# Shaping a minibinder for an acyl-CoA thioesterase

Our target was the acyl-CoA thioesterase from Altererythrobacter sp. BO-6.

Target sequence: MTQPFRHRFRVRYAEVDPQSVVFNSRYLEYADLIITEYWREAGLHFTGDGALEFHVVKAVVDFEKPIRADEIVEGRAWTTRIGNSSINTRIEFHGAGRSEDDRRAVIELVHVHVDLASGRSMAIPTSAREALGQREEQAHG

Starting binder: MTFDEMVKELEEDGEVRVRLDDGSYFEFRFEGKRLVITYYPDDGEFDPDDDDYDDDDEFDEEAQEAFKLALELFLDYDFR

Co-folded model of the target and the binder:
Amino acid sequence: MTQPFRHRFRVRYAEVDPQSVVFNSRYLEYADLIITEYWREAGLHFTGDGALEFHVVKAVVDFEKPIRADEIVEGRAWTTRIGNSSINTRIEFHGAGRSEDDRRAVIELVHVHVDLASGRSMAIPTSAREALGQREEQAHG
Amino acid sequence: MTFDEMVKELEEDGEVRVRLDDGSYFEFRFEGKRLVITYYPDDGEFDPDDDDYDDDDEFDEEAQEAFKLALELFLDYDFR
């Protein structure tokens, strides 16, 4: 069984319109939060020597069930593919404190590694590839 | 392309393309409850590992700002 990265957050009332539903624009903000925490936990860093820069080049957002104000949501993330210069990440949002099958949305992101000086795409460093691969195909399934 | 024009095209056609000055573009598409946003550096197929991503623009300032703007417009768009 593959173990995703997990992170919980509470949906604030400012993030919901008066008709009680968090919509599309917040889902990508939530995905960015989850992937930032996931990559930080994996040891990637974004300032100083060895800093990595990634640009989003594709996003797929599947809306399944609404997310509402004051809910605690658990984001789950896996690396689904590591290409030469790109990384595919799957992110799921689930309602926390309910059964395991309370999935609200699925987001897939594709990032391209970009060299800070030239602005051109470049290969994923071996250290990043190894760190992120630990949540892609773990052996204890 | 203005925000109102993007919204109108998305509602009417289910997709919209935002062309940047360097010939690259973003494509926004709705497929039922699925929203797909894709960046194309040219008119070819999407291949994020292709080495012709970006050129002397470095994912240039115009491309980066247009991509951020498109994401901000998408993030603020209410589909209801």

Every structure and outcome here came from prediction, and none was measured.

## The paired strand and its flanks

We began with Tyr39Trp, on the binder's third strand. Tyr39 was hydrogen-bonded, backbone to backbone, with target Val57 and also rested against it. The mutant scored below its parent, meaning the best design so far. Tryptophan kept both interactions, so the contacts did not explain the drop.

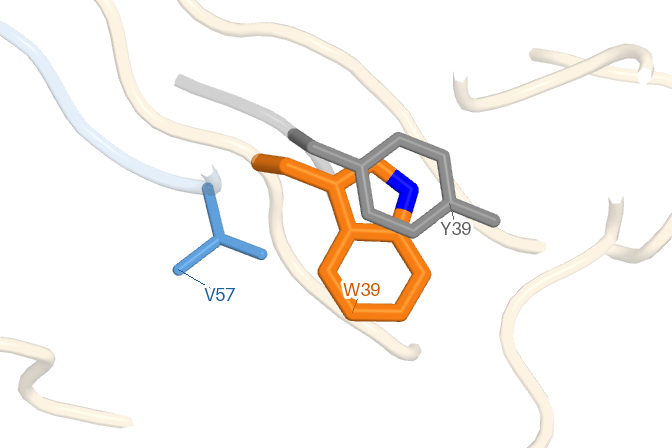
Tyr39Trp beside target Val57, with the old side chain in gray, the new one in orange and the target in blue. Throughout, dashed lines are the polar contacts of just the one model drawn; only those that persist from model to model count as bonds in the text.

Round two put Tyr39Phe at the same spot opposite target Val57. This mutation was predicted to destabilize the complex. Phenylalanine only grazed the valine, and the backbone hydrogen bond was gone. Since neither replacement ring matched tyrosine, its particular shape and hydroxyl may both have mattered.

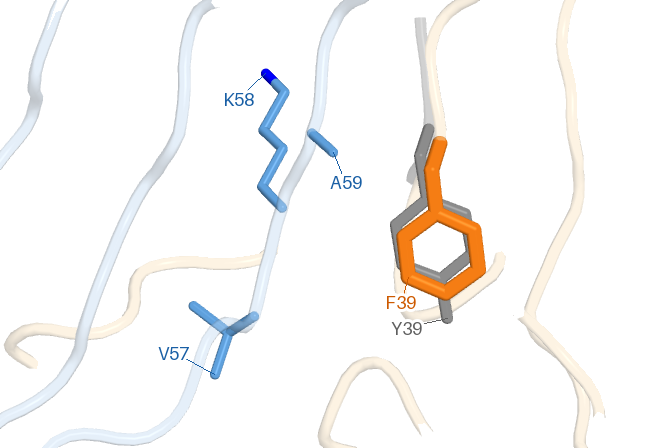
Tyr39Phe near target Val57, Lys58 and Ala59, with the old binder laid onto the new pose.

Round three took us into the following loop with Asp49Trp. Asp49 formed a salt bridge with target Arg81, lay against Gly83, and hydrogen-bonded to Asn84, Ser85 and Ser86. The design scored below the parent. The binder shifted, setting the tryptophan against target Lys58, Glu108 and Val110, with its backbone bonded to Asn88. A bulky ring presumably could not replace a small carboxylate in that polar niche.

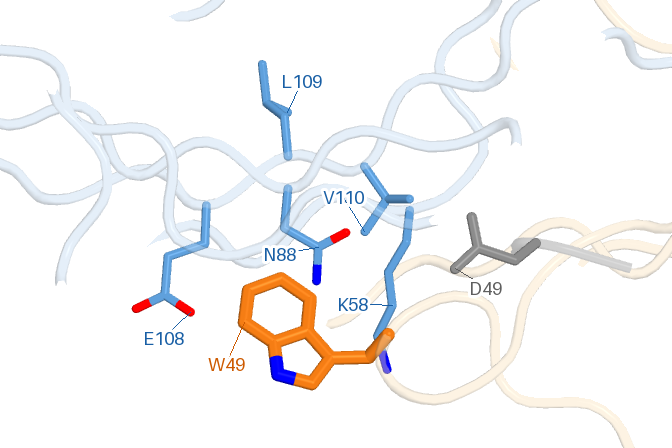
Asp49Trp among target Lys58, Asn88, Glu108 and Val110, with the old binder superimposed on the new pose.

Round four combined Ile37Leu + Thr38Phe + Leu75Lys. On the strand, Ile37 paired with the backbone of target Ala59 and Thr38 leaned on target Lys58. Leu75, on the binder's second helix, touched target Ser25 and Leu28. Together the mutations scored far below the parent. The binder could not be placed reliably, leaving no contacts to interpret and no single mutation to blame.

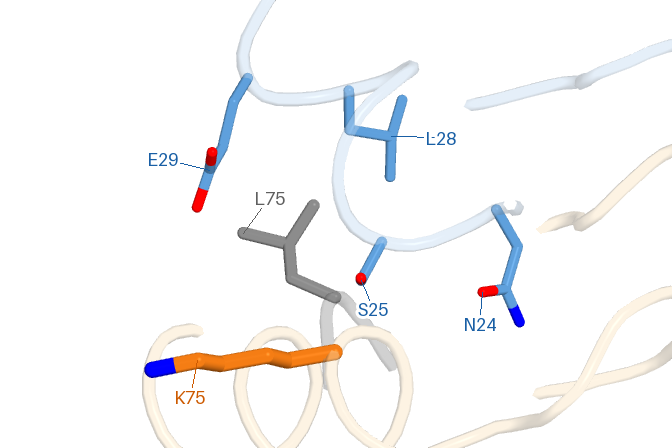
Leu75Lys near target Asn24, Ser25, Leu28 and Glu29, with the variant laid onto the parent's pose.

In round five, Asp49Pro replaced the aspartate that engaged target Arg81 and the stretch from Gly83 to Ser86. It was predicted to destabilize the complex severely, and no trustworthy pose emerged. As with tryptophan, losing the carboxylate was a likely cost, and proline may also have bent the loop unfavorably.

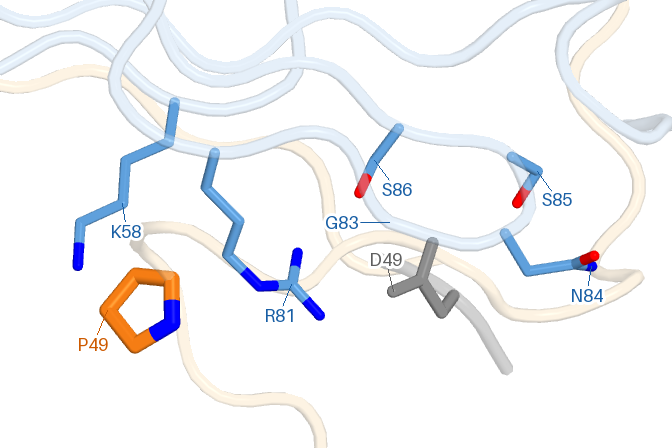
Asp49Pro overlaid on the parent's pose, near target Lys58, Arg81 and Gly83 through Ser86.

Round six moved to the binder's tail with Phe79Ile, where phenylalanine had no lasting contact with the target. The result scored below the parent, even though isoleucine reached target Asn24 and Phe63. Perhaps the ring had supported the binder's own fold, but the interface offered no explanation.

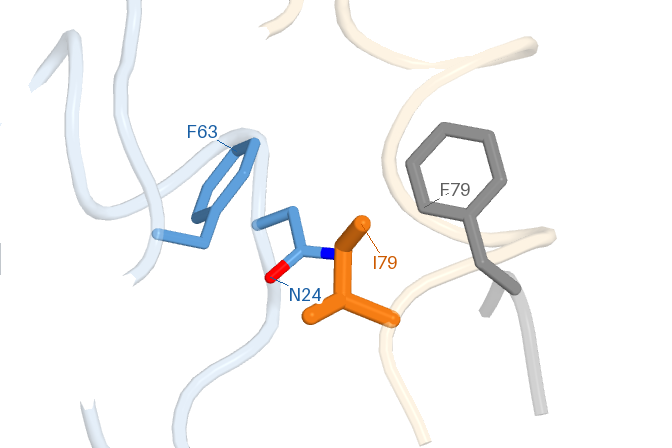
Phe79Ile beside target Asn24 and Phe63, with the old binder laid onto the new pose.

Round seven tried Arg34His, early in the third strand. Arg34 lay against target Val60 and Asp62, forming a salt bridge with the latter. The mutation was predicted to destabilize the complex. Histidine touched both residues but made no salt bridge, and the pose shifted. Losing the charge may have hurt in this particular parent, though the shift made that hard to isolate.

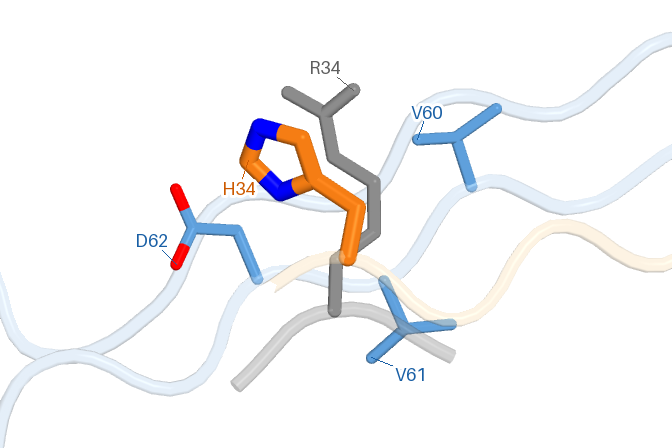
Arg34His opposite target Val60, Val61 and Asp62.

Round eight brought Glu15Ser + Arg34Ala + Asp57Phe. Arg34 held that salt bridge to target Asp62, while Glu15, on the first strand, and Asp57, in the long loop after the third, had no regular partners on the target. This combination scored above the parent and took its place.

Ser15 stayed out of contact, and Ala34 still touched target Asp62. Phe57 settled against target Val112 and Ser121, pairing its backbone with the serine's. The pose shifted too: binder Asp51 now bridged to target Arg81, and binder Tyr53 hydrogen-bonded to the backbone of target Val57. An aromatic ring covering a valine was a plausible source of the gain, but we could not separate the three mutations.

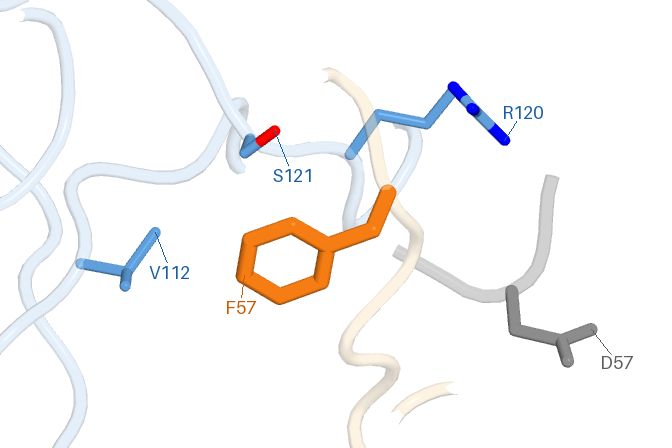
Asp57Phe with target Val112, Arg120 and Ser121, the old binder superimposed on the new pose.

## The second helix, the strand and the long loop

Round nine tested Leu75Lys alone. In the new parent, Leu75 nestled among target Asn24, Ser25, Leu28, Val61 and Phe63, with its backbone bonded to Asn24. The mutant scored about level with the parent and was not kept. Lysine touched and hydrogen-bonded to target Ser25 only, while binder Phe79 reached target Asn24. Apparently the leucine's hydrophobic contacts were dispensable here, or their loss was offset.

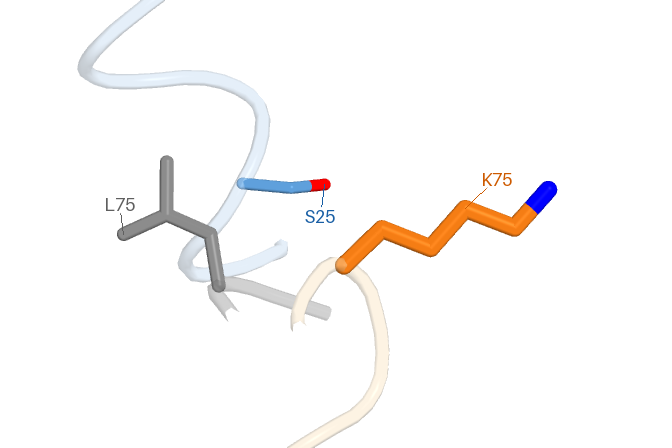
Leu75Lys beside target Ser25, with the old binder laid onto the new pose.

Round ten offered that same target patch, from Asn24 across to Phe63, the mutation Leu75Met. The predicted stability of the complex was essentially unchanged, and leucine stayed. Methionine reproduced its contacts, as we might expect from a flexible, nonpolar side chain of similar size.

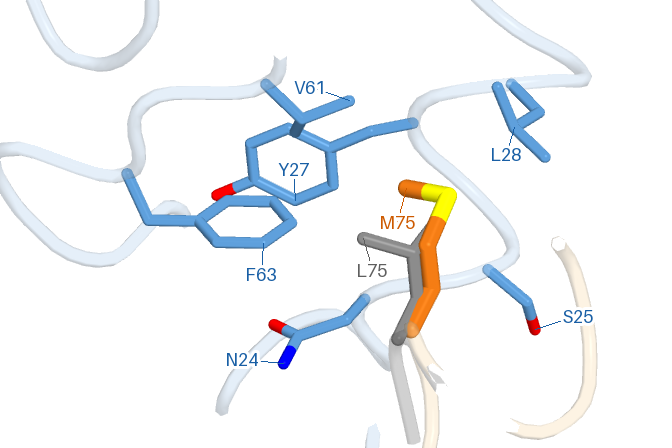
Leu75Met among target Asn24, Ser25, Leu28, Val61 and Phe63.

Back on the strand, round eleven made Leu35Gly, at a residue whose backbone paired with target Val61. It scored below the parent. That pairing survived, but binder Tyr53 lost its hydrogen bond to target Val57, and binder Asp54 lost a salt bridge to target Arg81, although other contacts appeared. Glycine is a poor strand former and may have loosened the binder's fold.

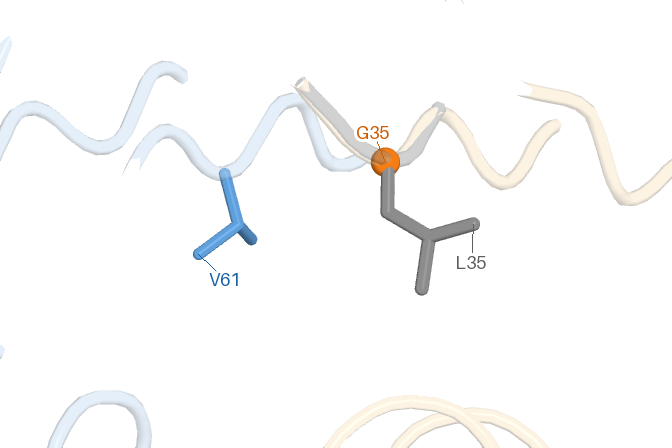
Leu35Gly opposite target Val61.

Round twelve was Asp52Pro, at a loop position with no persistent target contact. This one was predicted to stabilize the complex, and it became the parent. Proline did not engage the target either, but its neighbors rearranged. Binder Asp54 traded its salt bridge with target Arg81 for a backbone hydrogen bond to Asn84, and binder Asp49 let go of target Lys58. Farther off, binder Leu71 met target Ala59. Proline may have stiffened the loop in a useful shape, and here, unlike at position 49, it displaced no side chain that held the target.

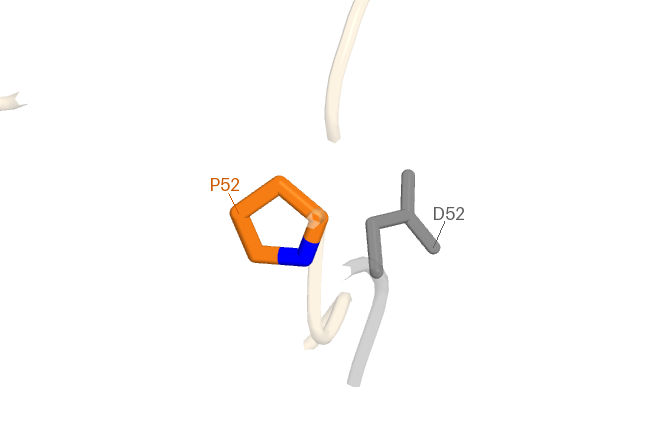
Asp52Pro, with no target residue near enough to be drawn.

In round thirteen, Asp76Ser changed a helix residue that hydrogen-bonded to the backbone of target Asn24 and Ser25, and to the serine's side chain. The design scored above the parent and was carried forward. Ser76 merely brushed target Ser25, and binder Glu72 and Leu75 also lost packing in that area. Those losses did not explain the gain, though holding a carboxylate partly out of water may have cost more than its hydrogen bonds repaid.

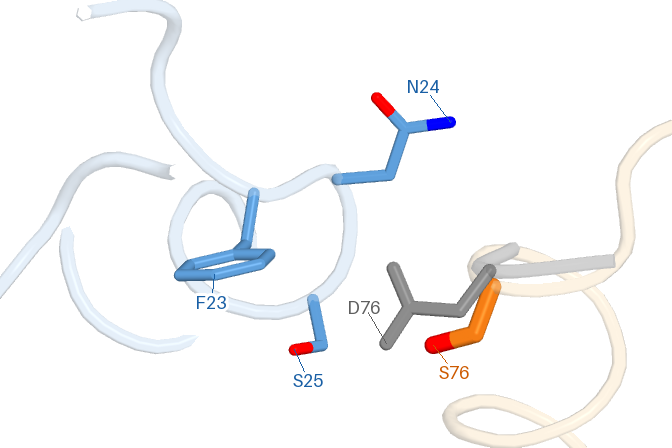
Asp76Ser near target Phe23, Asn24 and Ser25.

## Side chains along the strand and helix

Round fourteen made three strand mutations, Ala34Arg + Leu35Gly + Thr38Phe. The old residues met target Asp62, the Val61 backbone and Lys58, respectively. The trio was predicted to destabilize the complex greatly. Those contacts all persisted, and arginine restored its salt bridge, but the binder's helix lost contacts with target Lys58, Ala59 and Asn24. The strand changes may have disturbed how the helix sat, though we could not apportion the damage.

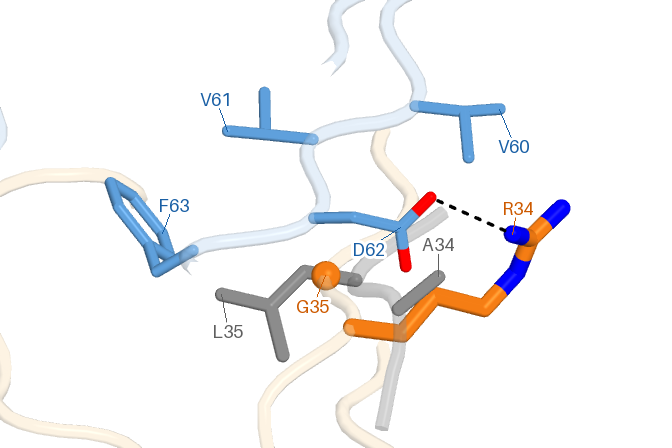
Ala34Arg + Leu35Gly alongside target Val60, Val61, Asp62 and Phe63.

Round fifteen tried Ala34Arg + Thr38Phe + Asp51Thr. Ala34 and Thr38 touched target Asp62 and Lys58, and Asp51 supplied the loop's salt bridge to target Arg81. This design scored far below the parent. Arginine again bridged to Asp62 and phenylalanine lay on Lys58, but threonine hardly reached Arg81, and binder Tyr53 lost its bond to target Val57. Removing the loop's charge pair plausibly contributed, although it was never tested alone.

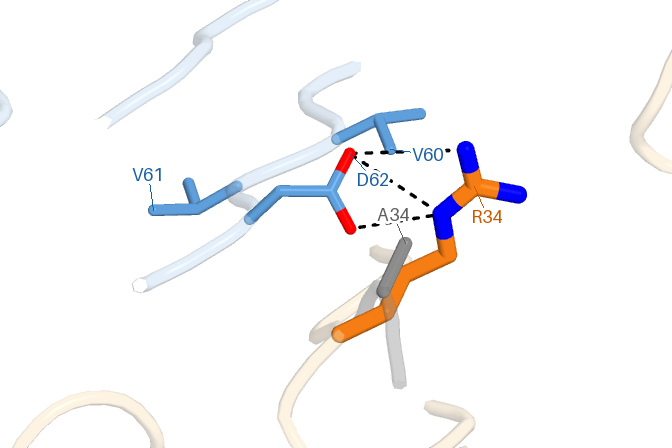
Ala34Arg facing target Val60, Val61 and Asp62.

Round sixteen spanned strand, loop and helix with Tyr39Asn + Asp55Glu + Leu75Phe. Tyr39 paired with target Val57, Asp55 skimmed target Ser121, and Leu75 sat against target Leu28, Val61 and Phe63. A large destabilization of the complex was predicted. In a shifted pose, Asn39 kept the tyrosine's contacts, Glu55 found no consistent partner, and Phe75 lay against target Asn24, Ser25 and Phe63. Binder Tyr53 lost contacts with target Val57 and Val110, and binder Asp56 lost its salt bridge to target Arg120. Earlier rounds made losing Tyr39 a suspect, without clearing the other mutations.

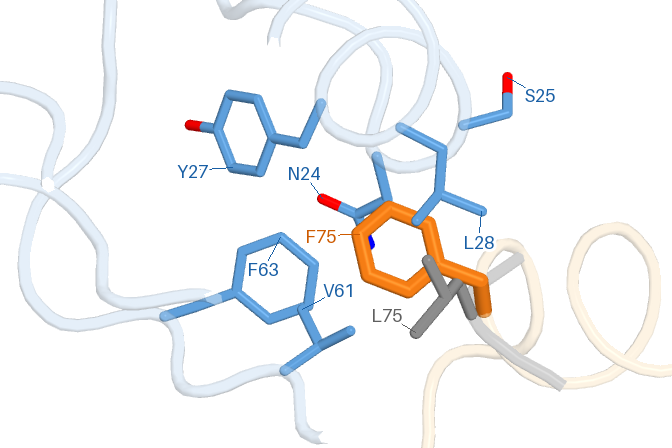
Leu75Phe near target Asn24, Ser25, Leu28, Val61 and Phe63.

Round seventeen was Phe74Leu, at a helix position that made no sustained contact with the target. It scored far below the parent. Leucine made none either, so the interface gave us no reason. One possibility is that the larger ring filled the binder's core and held the helix in place.

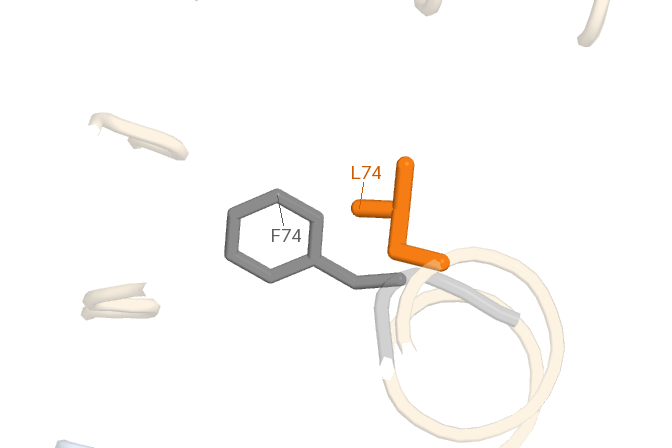
Phe74Leu, with no target residue close enough to appear.

Round eighteen isolated Ala34Arg, where alanine rested on target Asp62. On its own, the mutation was predicted to destabilize the complex strongly. Arginine touched Asp62 without forming a salt bridge, and binder Leu75 lost its backbone hydrogen bond to target Asn24. Such modest changes hardly explained so large a drop. Arginine had scored above histidine in the starting design, so the preference here probably depended on the surrounding sequence and pose.

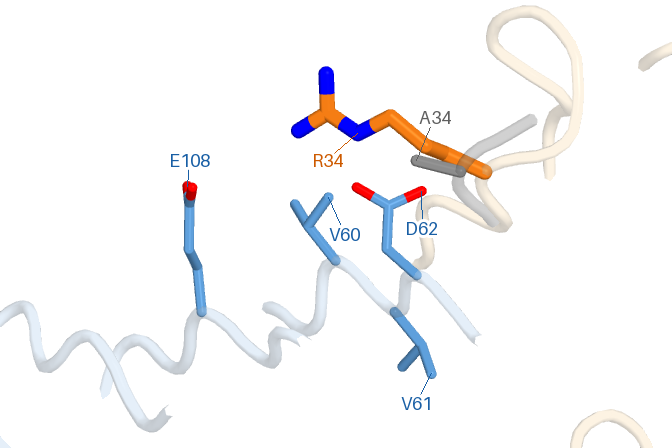
Ala34Arg with target Val60, Val61, Asp62 and Glu108.

## The whole interface

The best design overall was the one from round thirteen. It carried Glu15Ser + Arg34Ala + Asp52Pro + Asp57Phe + Asp76Ser, scored far above the starting binder, and had a confidently predicted interface.

Final binder: MTFDEMVKELEEDGSVRVRLDDGSYFEFRFEGKALVITYYPDDGEFDPDDDPYDDDFEFDEEAQEAFKLALELFLSYDFR

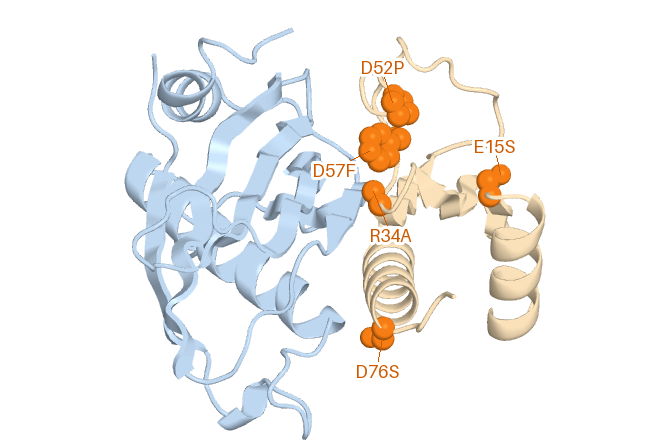
The final complex, with the target in pale blue, the binder in pale orange and the side chains that differ from the start as orange spheres.

So what did this target want? The predictions favored a binder strand running alongside its own, with Leu35, Ile37 and Tyr39 bonded to the backbones of target Val61, Ala59 and Val57. Side chains still mattered there: tyrosine was preferred over the other aromatics tried at 39, leucine over glycine at 35, and, in the final setting, small alanine over arginine at 34. Every design with phenylalanine at 38 fared badly, though always alongside other mutations.

In the long loop, the favored design matched charge with charge and rings with valines. Binder Asp51 and Asp56 met target Arg81 and Arg120, while binder Tyr53, Phe57 and Phe59 together covered target Val57, Val110 and Val112. Proline helped at 52, whereas proline or tryptophan hurt at 49 when that aspartate anchored the loop.

On the helix, binder Gln64 hydrogen-bonded to target His55, and nonpolar Phe67, Leu71 and Leu75 covered a surface including target Val56, Ala59, Leu28 and Phe63. Position 75 tolerated methionine or lysine, and small, neutral serine was preferred to aspartate at 76. Finally, the predictions favored keeping binder Phe74 and Phe79, although neither steadily touched the target, and they warned against judging a mutation only by the contacts it added.